The target was the preprotein translocase subunit SecB from Streptococcus.

Target sequence: MKGLIMERVPIEFEGYRINSIDYSIYEEGLSEDKDKGKLQVKSLLTEDRKNAQLIIKTTVNDENNNRKLIIELSGFFTVHDIERAEEFLSVNGVAILFPYVRSVVSIITSLDNENAVVLPTINFTKPSSE

Starting nanobody, numbered sequentially along the chain: QVQLQESGGGLVQAGGSLRLSCAASGRSISDYAVGWYRQAPGKEREFVATITTSSATFYADSVKGRFTISRDNAKNTVYLQMNSLKPEDTAVYYCAALRVTKEGGDVIIDLNEDYWGQGTQVTVSS

The two are predicted to dock like this:
Amino acid sequence: MKGLIMERVPIEFEGYRINSIDYSIYEEGLSEDKDKGKLQVKSLLTEDRKNAQLIIKTTVNDENNNRKLIIELSGFFTVHDIERAEEFLSVNGVAILFPYVRSVVSIITSLDNENAVVLPTINFTKPSSE
Amino acid sequence: QVQLQESGGGLVQAGGSLRLSCAASGRSISDYAVGWYRQAPGKEREFVATITTSSATFYADSVKGRFTISRDNAKNTVYLQMNSLKPEDTAVYYCAALRVTKEGGDVIIDLNEDYWGQGTQVTVSS
Repeated sequence: MKGLIMERVPIEFEGYRINSIDYSIYEEGLSEDKDKGKLQVKSLLTEDRKNAQLIIKTTVNDENNNRKLIIELSGFFTVHDIERAEEFLSVNGVAILFPYVRSVVSIITSLDNENAVVLPTINFTKPSSE
Repeated sequence: QVQLQESGGGLVQAGGSLRLSCAASGRSISDYAVGWYRQAPGKEREFVATITTSSATFYADSVKGRFTISRDNAKNTVYLQMNSLKPEDTAVYYCAALRVTKEGGDVIIDLNEDYWGQGTQVTVSS
């Protein structure tokens, strides 16, 4: 297999961790009629900017089933392009982490005997589904 | 809400060039990450290129080195310059926008909907 000796990518994924999951079912409808959710992304860099943590807080409002899910997940990265770290973290880092967020949302929502929630694609590497 | 209109498609010989435009209206494109996607007959839509709100660019491996994405916020337009075109580049090309904002130092990505143009046909003859 050729091509195993490669130039360094701008950021390198080291792993992720689920920080918290907050899952609630409401008897009354959710307050927001079309707000299906959002990702809130915070980037933390070490002082030398060689290591990074992305914290993604995902809020999912499943209006049809009166349930709300908030997942906080951290991804850990080695940064090779320290001058443009924030750019690569906000796009490539999110793109790397988002599939894990999607999986957790679907798994958790499938456990309560209702239809699973599948988040739409949020990066430009794939078309939107659902 | 933003509305997107693609243009610049057409018929071109292999090895030729085309420049696609994605003109936005209704809202400023400066708050949006914009991407190009393509769909050939009988295939799934695939990623081509993206440009962020800060003008960072990303490309699919199949087009890297041949295609260049750029933005001109003053003209509310994103461009895809396509060089060294091949018959396998034949597809309908779509632009899509995703709203990205900042709040208290955090980046907020809105999951409620993506905005898509209607597509423009690119045909590369051998």

Every structure and binding outcome described here was computed rather than measured.

The first design carried D106Q in CDR3 and was a poorer predicted binder than the start, which remained the incumbent. Asp106 had rested against Lys42 on a target strand, and with glutamine the nanobody could not be placed reliably. An acid suits a neighbouring lysine, but this swap alone did not show that charge was the reason.

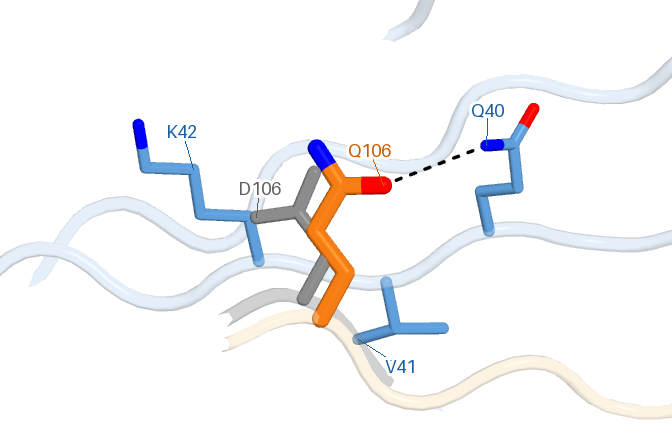
D106Q beside target Gln40, Val41 and Lys42, with the old side chain in gray, the new one in orange and target residues in blue. The close-ups each come from a single predicted structure, whose polar contacts are dashed; a bond that most other predictions lack is treated as absent in the text.

A33S, in CDR1, ranked about level with the incumbent and was not kept. Ala33 had no consistent contact with SecB, and the serine model was too uncertain to show what the added hydroxyl did.

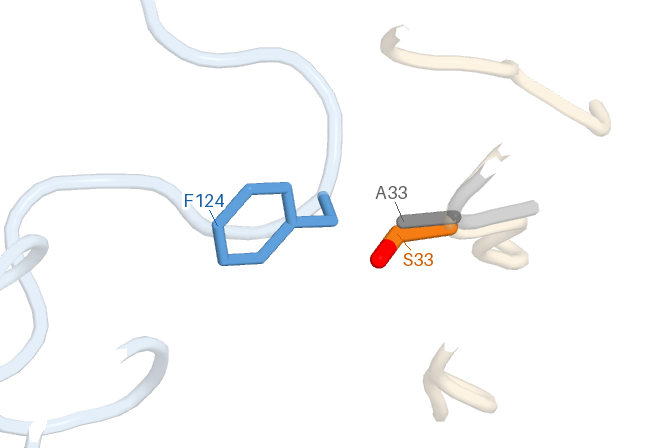
A33S, shown with target Phe124.

Pairing S54N in CDR2 with L111S in CDR3 gave a predicted loss. Ser54 had no steady partner, whereas Leu111 had made a backbone hydrogen bond with target Gly37 and nestled against Gly37, Lys38, Leu39 and Ile122. Putting a small polar residue on that partly greasy surface was the likelier cause, but the swaps were not separated and the new pose was unreliable.

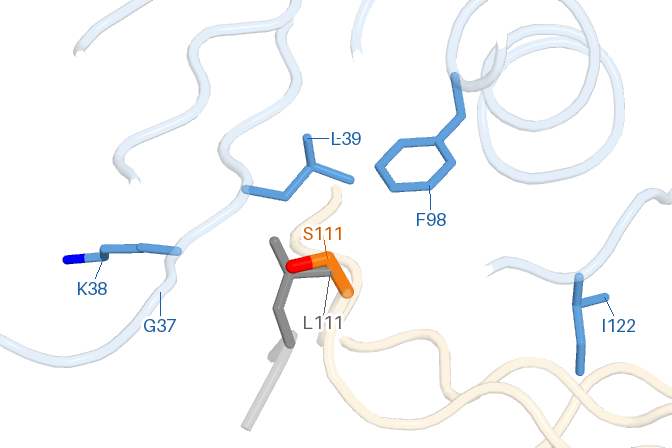
L111S among target Gly37, Lys38, Leu39, Phe98 and Ile122.

I109Y, in CDR3, ranked higher and became the incumbent. Ile109 had offered only a backbone hydrogen bond with target Leu39. Tyrosine kept it, laid its ring against Leu39 and Val41 of the target strand and Val94 of a helix, and hydrogen-bonded to the backbone of Ser90. Its length and polar tip probably let it bridge strand and helix.

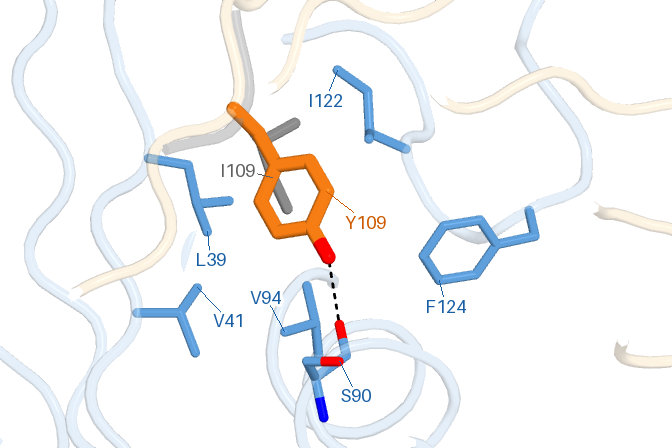
I109Y with target Leu39, Val41, Ser90, Val94, Ile122 and Phe124.

D106W was predicted to be tolerated, leaving the incumbent in place. By now Asp106 hydrogen-bonded to target Gln40 and lay along Gln40, Val41 and Lys42. Tryptophan covered the same stretch and reached target Ile55 and Lys57, but the Gln40 bond disappeared, as did the bond from binder Tyr109 to target Ser90. The extra packing may have roughly offset those losses.

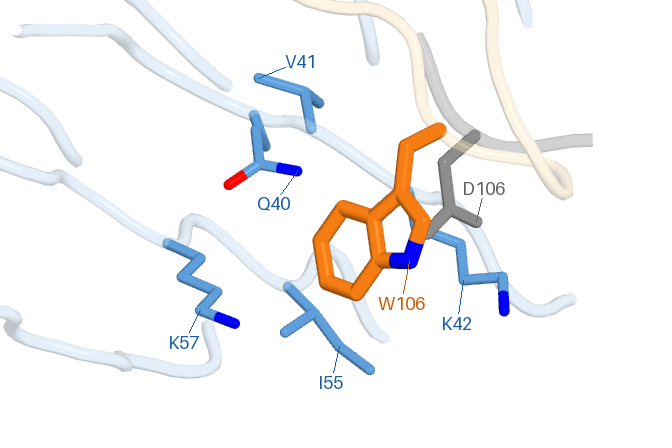
D106W with target Gln40, Val41, Lys42, Ile55 and Lys57.

With Y109V, the design ranked far lower and had no dependable pose. Valine is short and branched, like the original isoleucine, and presumably could neither fill the space between target Leu39, Val41 and Val94 nor replace the hydrogen bond to Ser90. The tyrosine stayed.

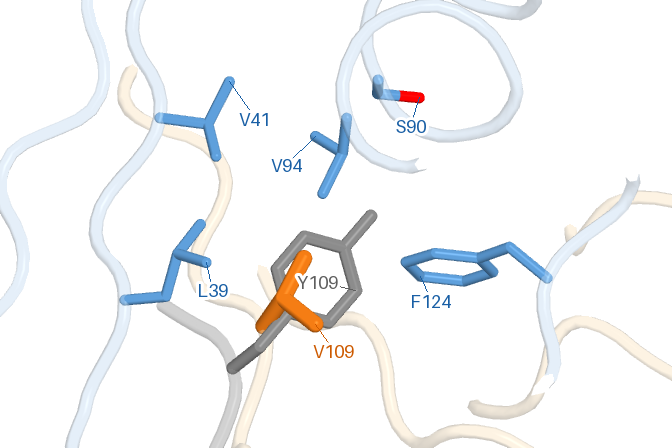
Y109V with target Leu39, Val41, Ser90, Val94 and Phe124.

L98W, near the base of CDR3, was predicted to be severely damaging and was dropped. In the incumbent, Leu98 leaned on Ile122 in a target loop. The indole may have been too bulky there, although the complex was too poorly defined to show a clash.

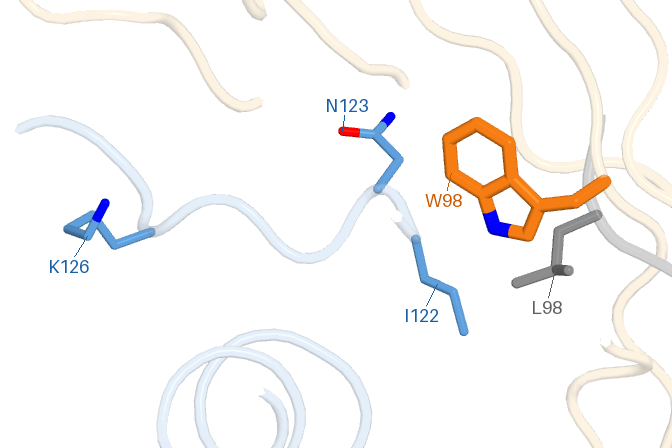
L98W near target Ile122, Asn123 and Lys126.

Further along CDR3, E113Y was expected to hurt and was set aside. Glu113 had no lasting contact with the target, and the tyrosine design could not be positioned with confidence, so the contacts did not explain the loss.

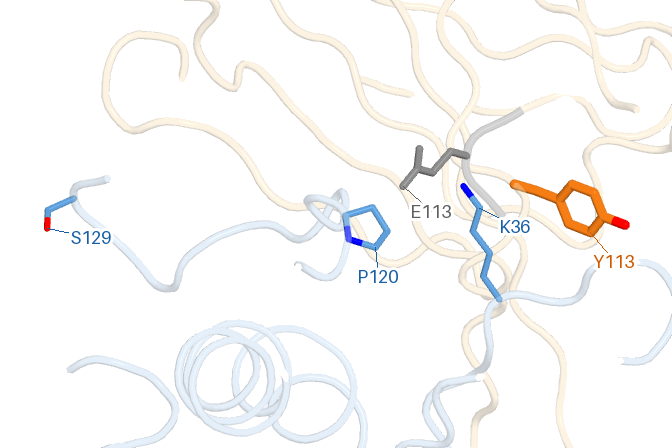
E113Y, shown with target Lys36, Pro120 and Ser129.

E113Q left the ranking essentially unchanged, and the incumbent stood. Glutamine removed the charge while keeping the shape, and like glutamate it found no regular partner on SecB.

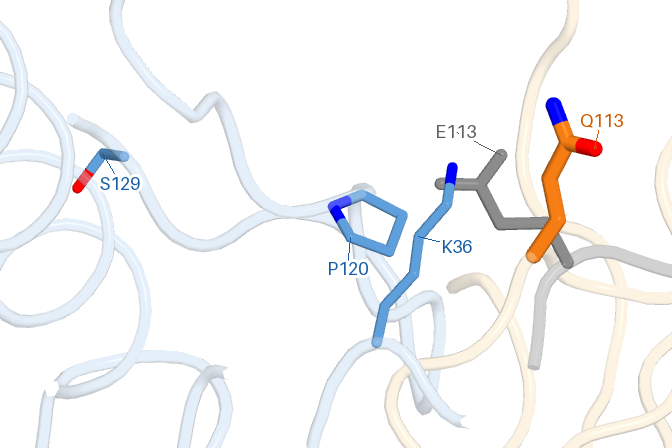
E113Q, shown with target Lys36, Pro120 and Ser129.

E113D was predicted to be neutral and was not adopted. The shorter acid also stayed off the target. Elsewhere, binder Phe47 picked up target Lys126 and binder Asp61 met target Ser128, with no evident benefit.

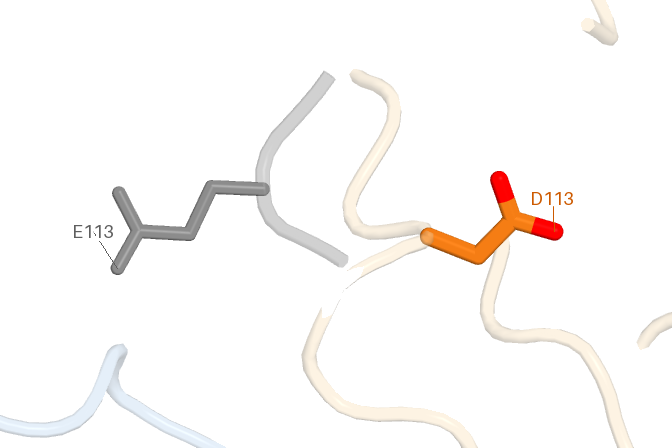
E113D, with the old binder laid onto the new pose and no target residue close enough to draw.

V107L, in CDR3, produced a better predicted binder and was carried forward. Both residues paired through their backbone with target Val41, but leucine also reached Ser90 on the helix. That extra reach plausibly helped, even though binder Tyr109 lost its packing against target Leu39 and binder Leu111 drew away from target Lys38.

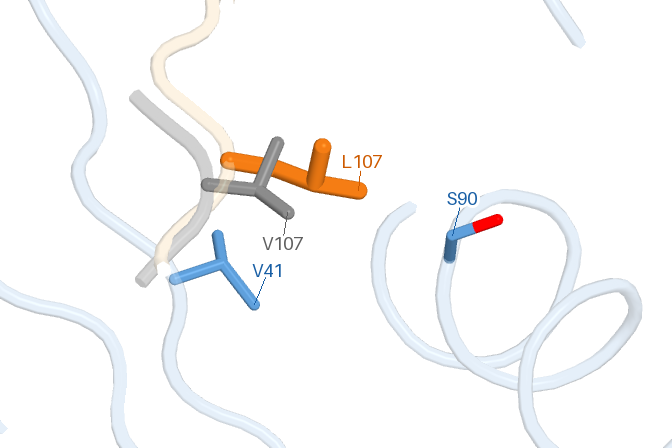
V107L beside target Val41 and Ser90.

D114L, near the end of CDR3, was predicted to be advantageous and joined the incumbent. Asp114 had hydrogen-bonded to target Asn123, whereas leucine only grazed Pro120 and Thr121. Around it, binder Leu98, Tyr109 and Leu111 gained contact with target Ile122, Leu39 and Leu119, respectively, while framework Tyr37 lost its hydrogen bond to the backbone of target Phe124. Removing a charge may have let CDR3 settle more closely against this largely hydrophobic patch.

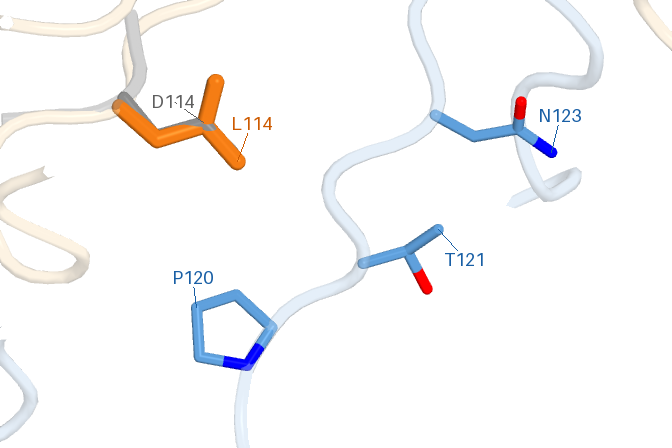
D114L near target Pro120, Thr121 and Asn123.

The next design combined A33Y and L111F for a predicted gain, and both were kept. Ala33 had by then come to touch target Phe124, and tyrosine held that contact while adding a hydrogen bond to Ser90. Phe111 preserved the backbone bond with target Gly37 and the packing against Leu39, Phe98, Pro120 and Ile122, a good setting for an aromatic ring, but gave up leucine's packing against Gly37 and Leu119. Nearby, binder Leu98 and Asn112 eased away from target Ile122 and Lys36, respectively. Either swap, or both, could have been responsible for the gain.

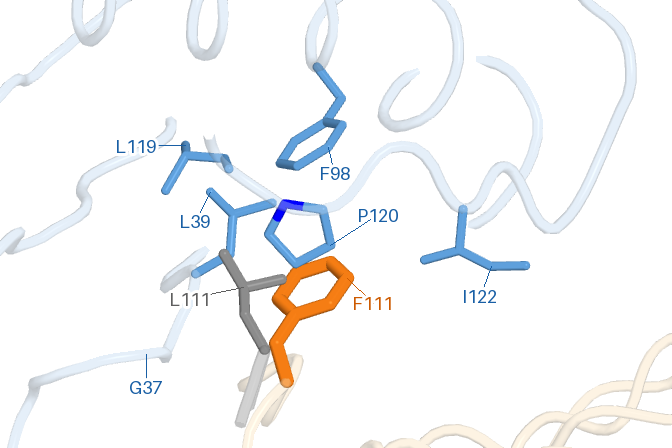
L111F among target Gly37, Leu39, Phe98, Leu119, Pro120 and Ile122.

Together, I108H and Y109W made a much poorer predicted binder, so the incumbent held. Ile108 had lain across target Lys38 and Gln40, and histidine kept only Gln40. Trp109 retained the backbone pairing with target Leu39 and touched Val94 and Phe124, but lost Val41 and the hydrogen bond to Ser90. Binder Tyr33 also lost its bond to that serine, and binder Asp106 lost its contact with target Val41 and its salt bridge with Lys42. The pair seemed to disturb the fit along both strand and helix, though neither swap could be blamed alone.

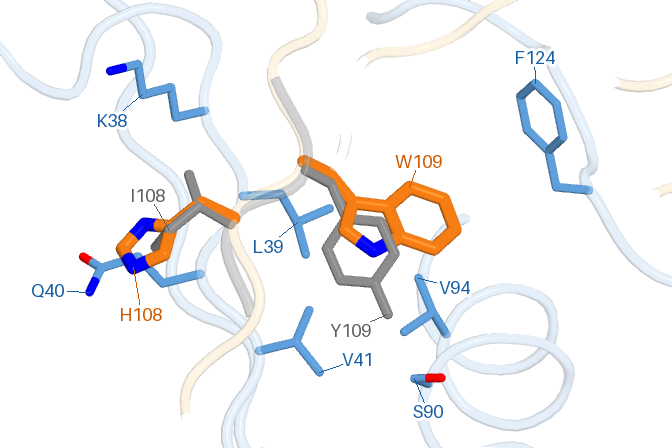
I108H and Y109W with target Lys38, Leu39, Gln40, Val41, Ser90, Val94 and Phe124.

Y33A, combined with F58L in CDR2, brought a large predicted loss and was discarded. Alanine gave up the tyrosine's contacts with target Ser90 and Phe124. Phe58 had spread over Glu87, Phe88, Val91 and Asn92 on the target's helical surface, where leucine reached only Val91. The nanobody shifted, bringing its Thr52 against target Val91 and its Phe111 against target Gly37. Removing both rings probably cost it support, in proportions this design could not resolve.

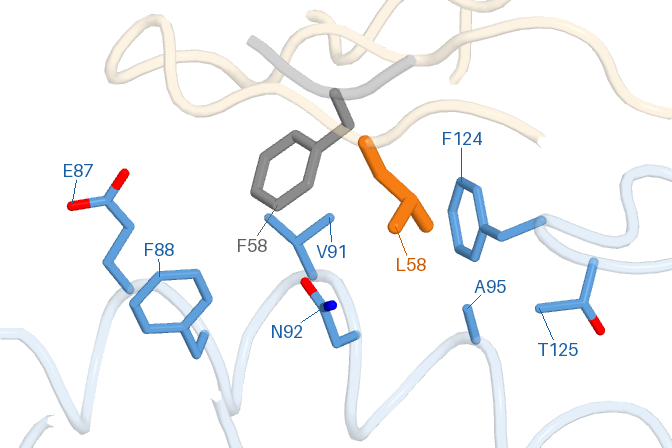
F58L with target Glu87, Phe88, Val91, Asn92, Ala95, Phe124 and Thr125.

G35A, in CDR1, ranked about the same and was not retained. Gly35 had just brushed target Phe124, and the added methyl group made no persistent contact.

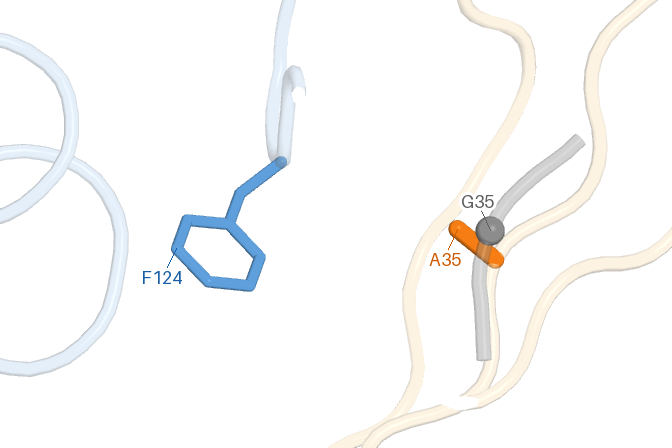
G35A, shown with target Phe124.

The best design overall carried A33Y, V107L, I109Y, L111F and D114L. It ranked far higher than the start, and its interface was modelled with confidence.

Final nanobody: QVQLQESGGGLVQAGGSLRLSCAASGRSISDYYVGWYRQAPGKEREFVATITTSSATFYADSVKGRFTISRDNAKNTVYLQMNSLKPEDTAVYYCAALRVTKEGGDLIYDFNELYWGQGTQVTVSS

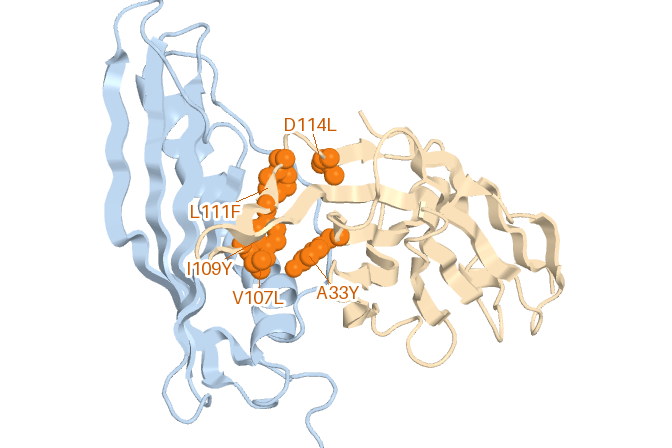
The whole final complex, with SecB in pale blue, the nanobody in pale orange and the side chains that differ from the start as orange spheres.

The predictions favored a CDR3 that ran along the SecB strand, with binder positions 107, 109 and 111 pairing through their backbones with target Val41, Leu39 and Gly37. On that frame, they preferred leucine at 107 to reach the helix and tyrosine at 109 to combine hydrophobic packing with a bond to target Ser90. A large hydrophobe suited 111, and leucine suited both 98 and 114, facing the target loop around Ile122 and Phe124. Outside CDR3, the favored arrangement had tyrosine at 33 and phenylalanine at 58, though the evidence for these, as for 111, came from paired swaps.

Binder position 106 accepted aspartate or tryptophan but not glutamine, and 113 accepted glutamate, glutamine or aspartate but not tyrosine. The predictions argued most strongly against a short branched residue at 109, tryptophan at 98, histidine at 108 together with tryptophan at 109, and the joint removal of the rings at 33 and 58.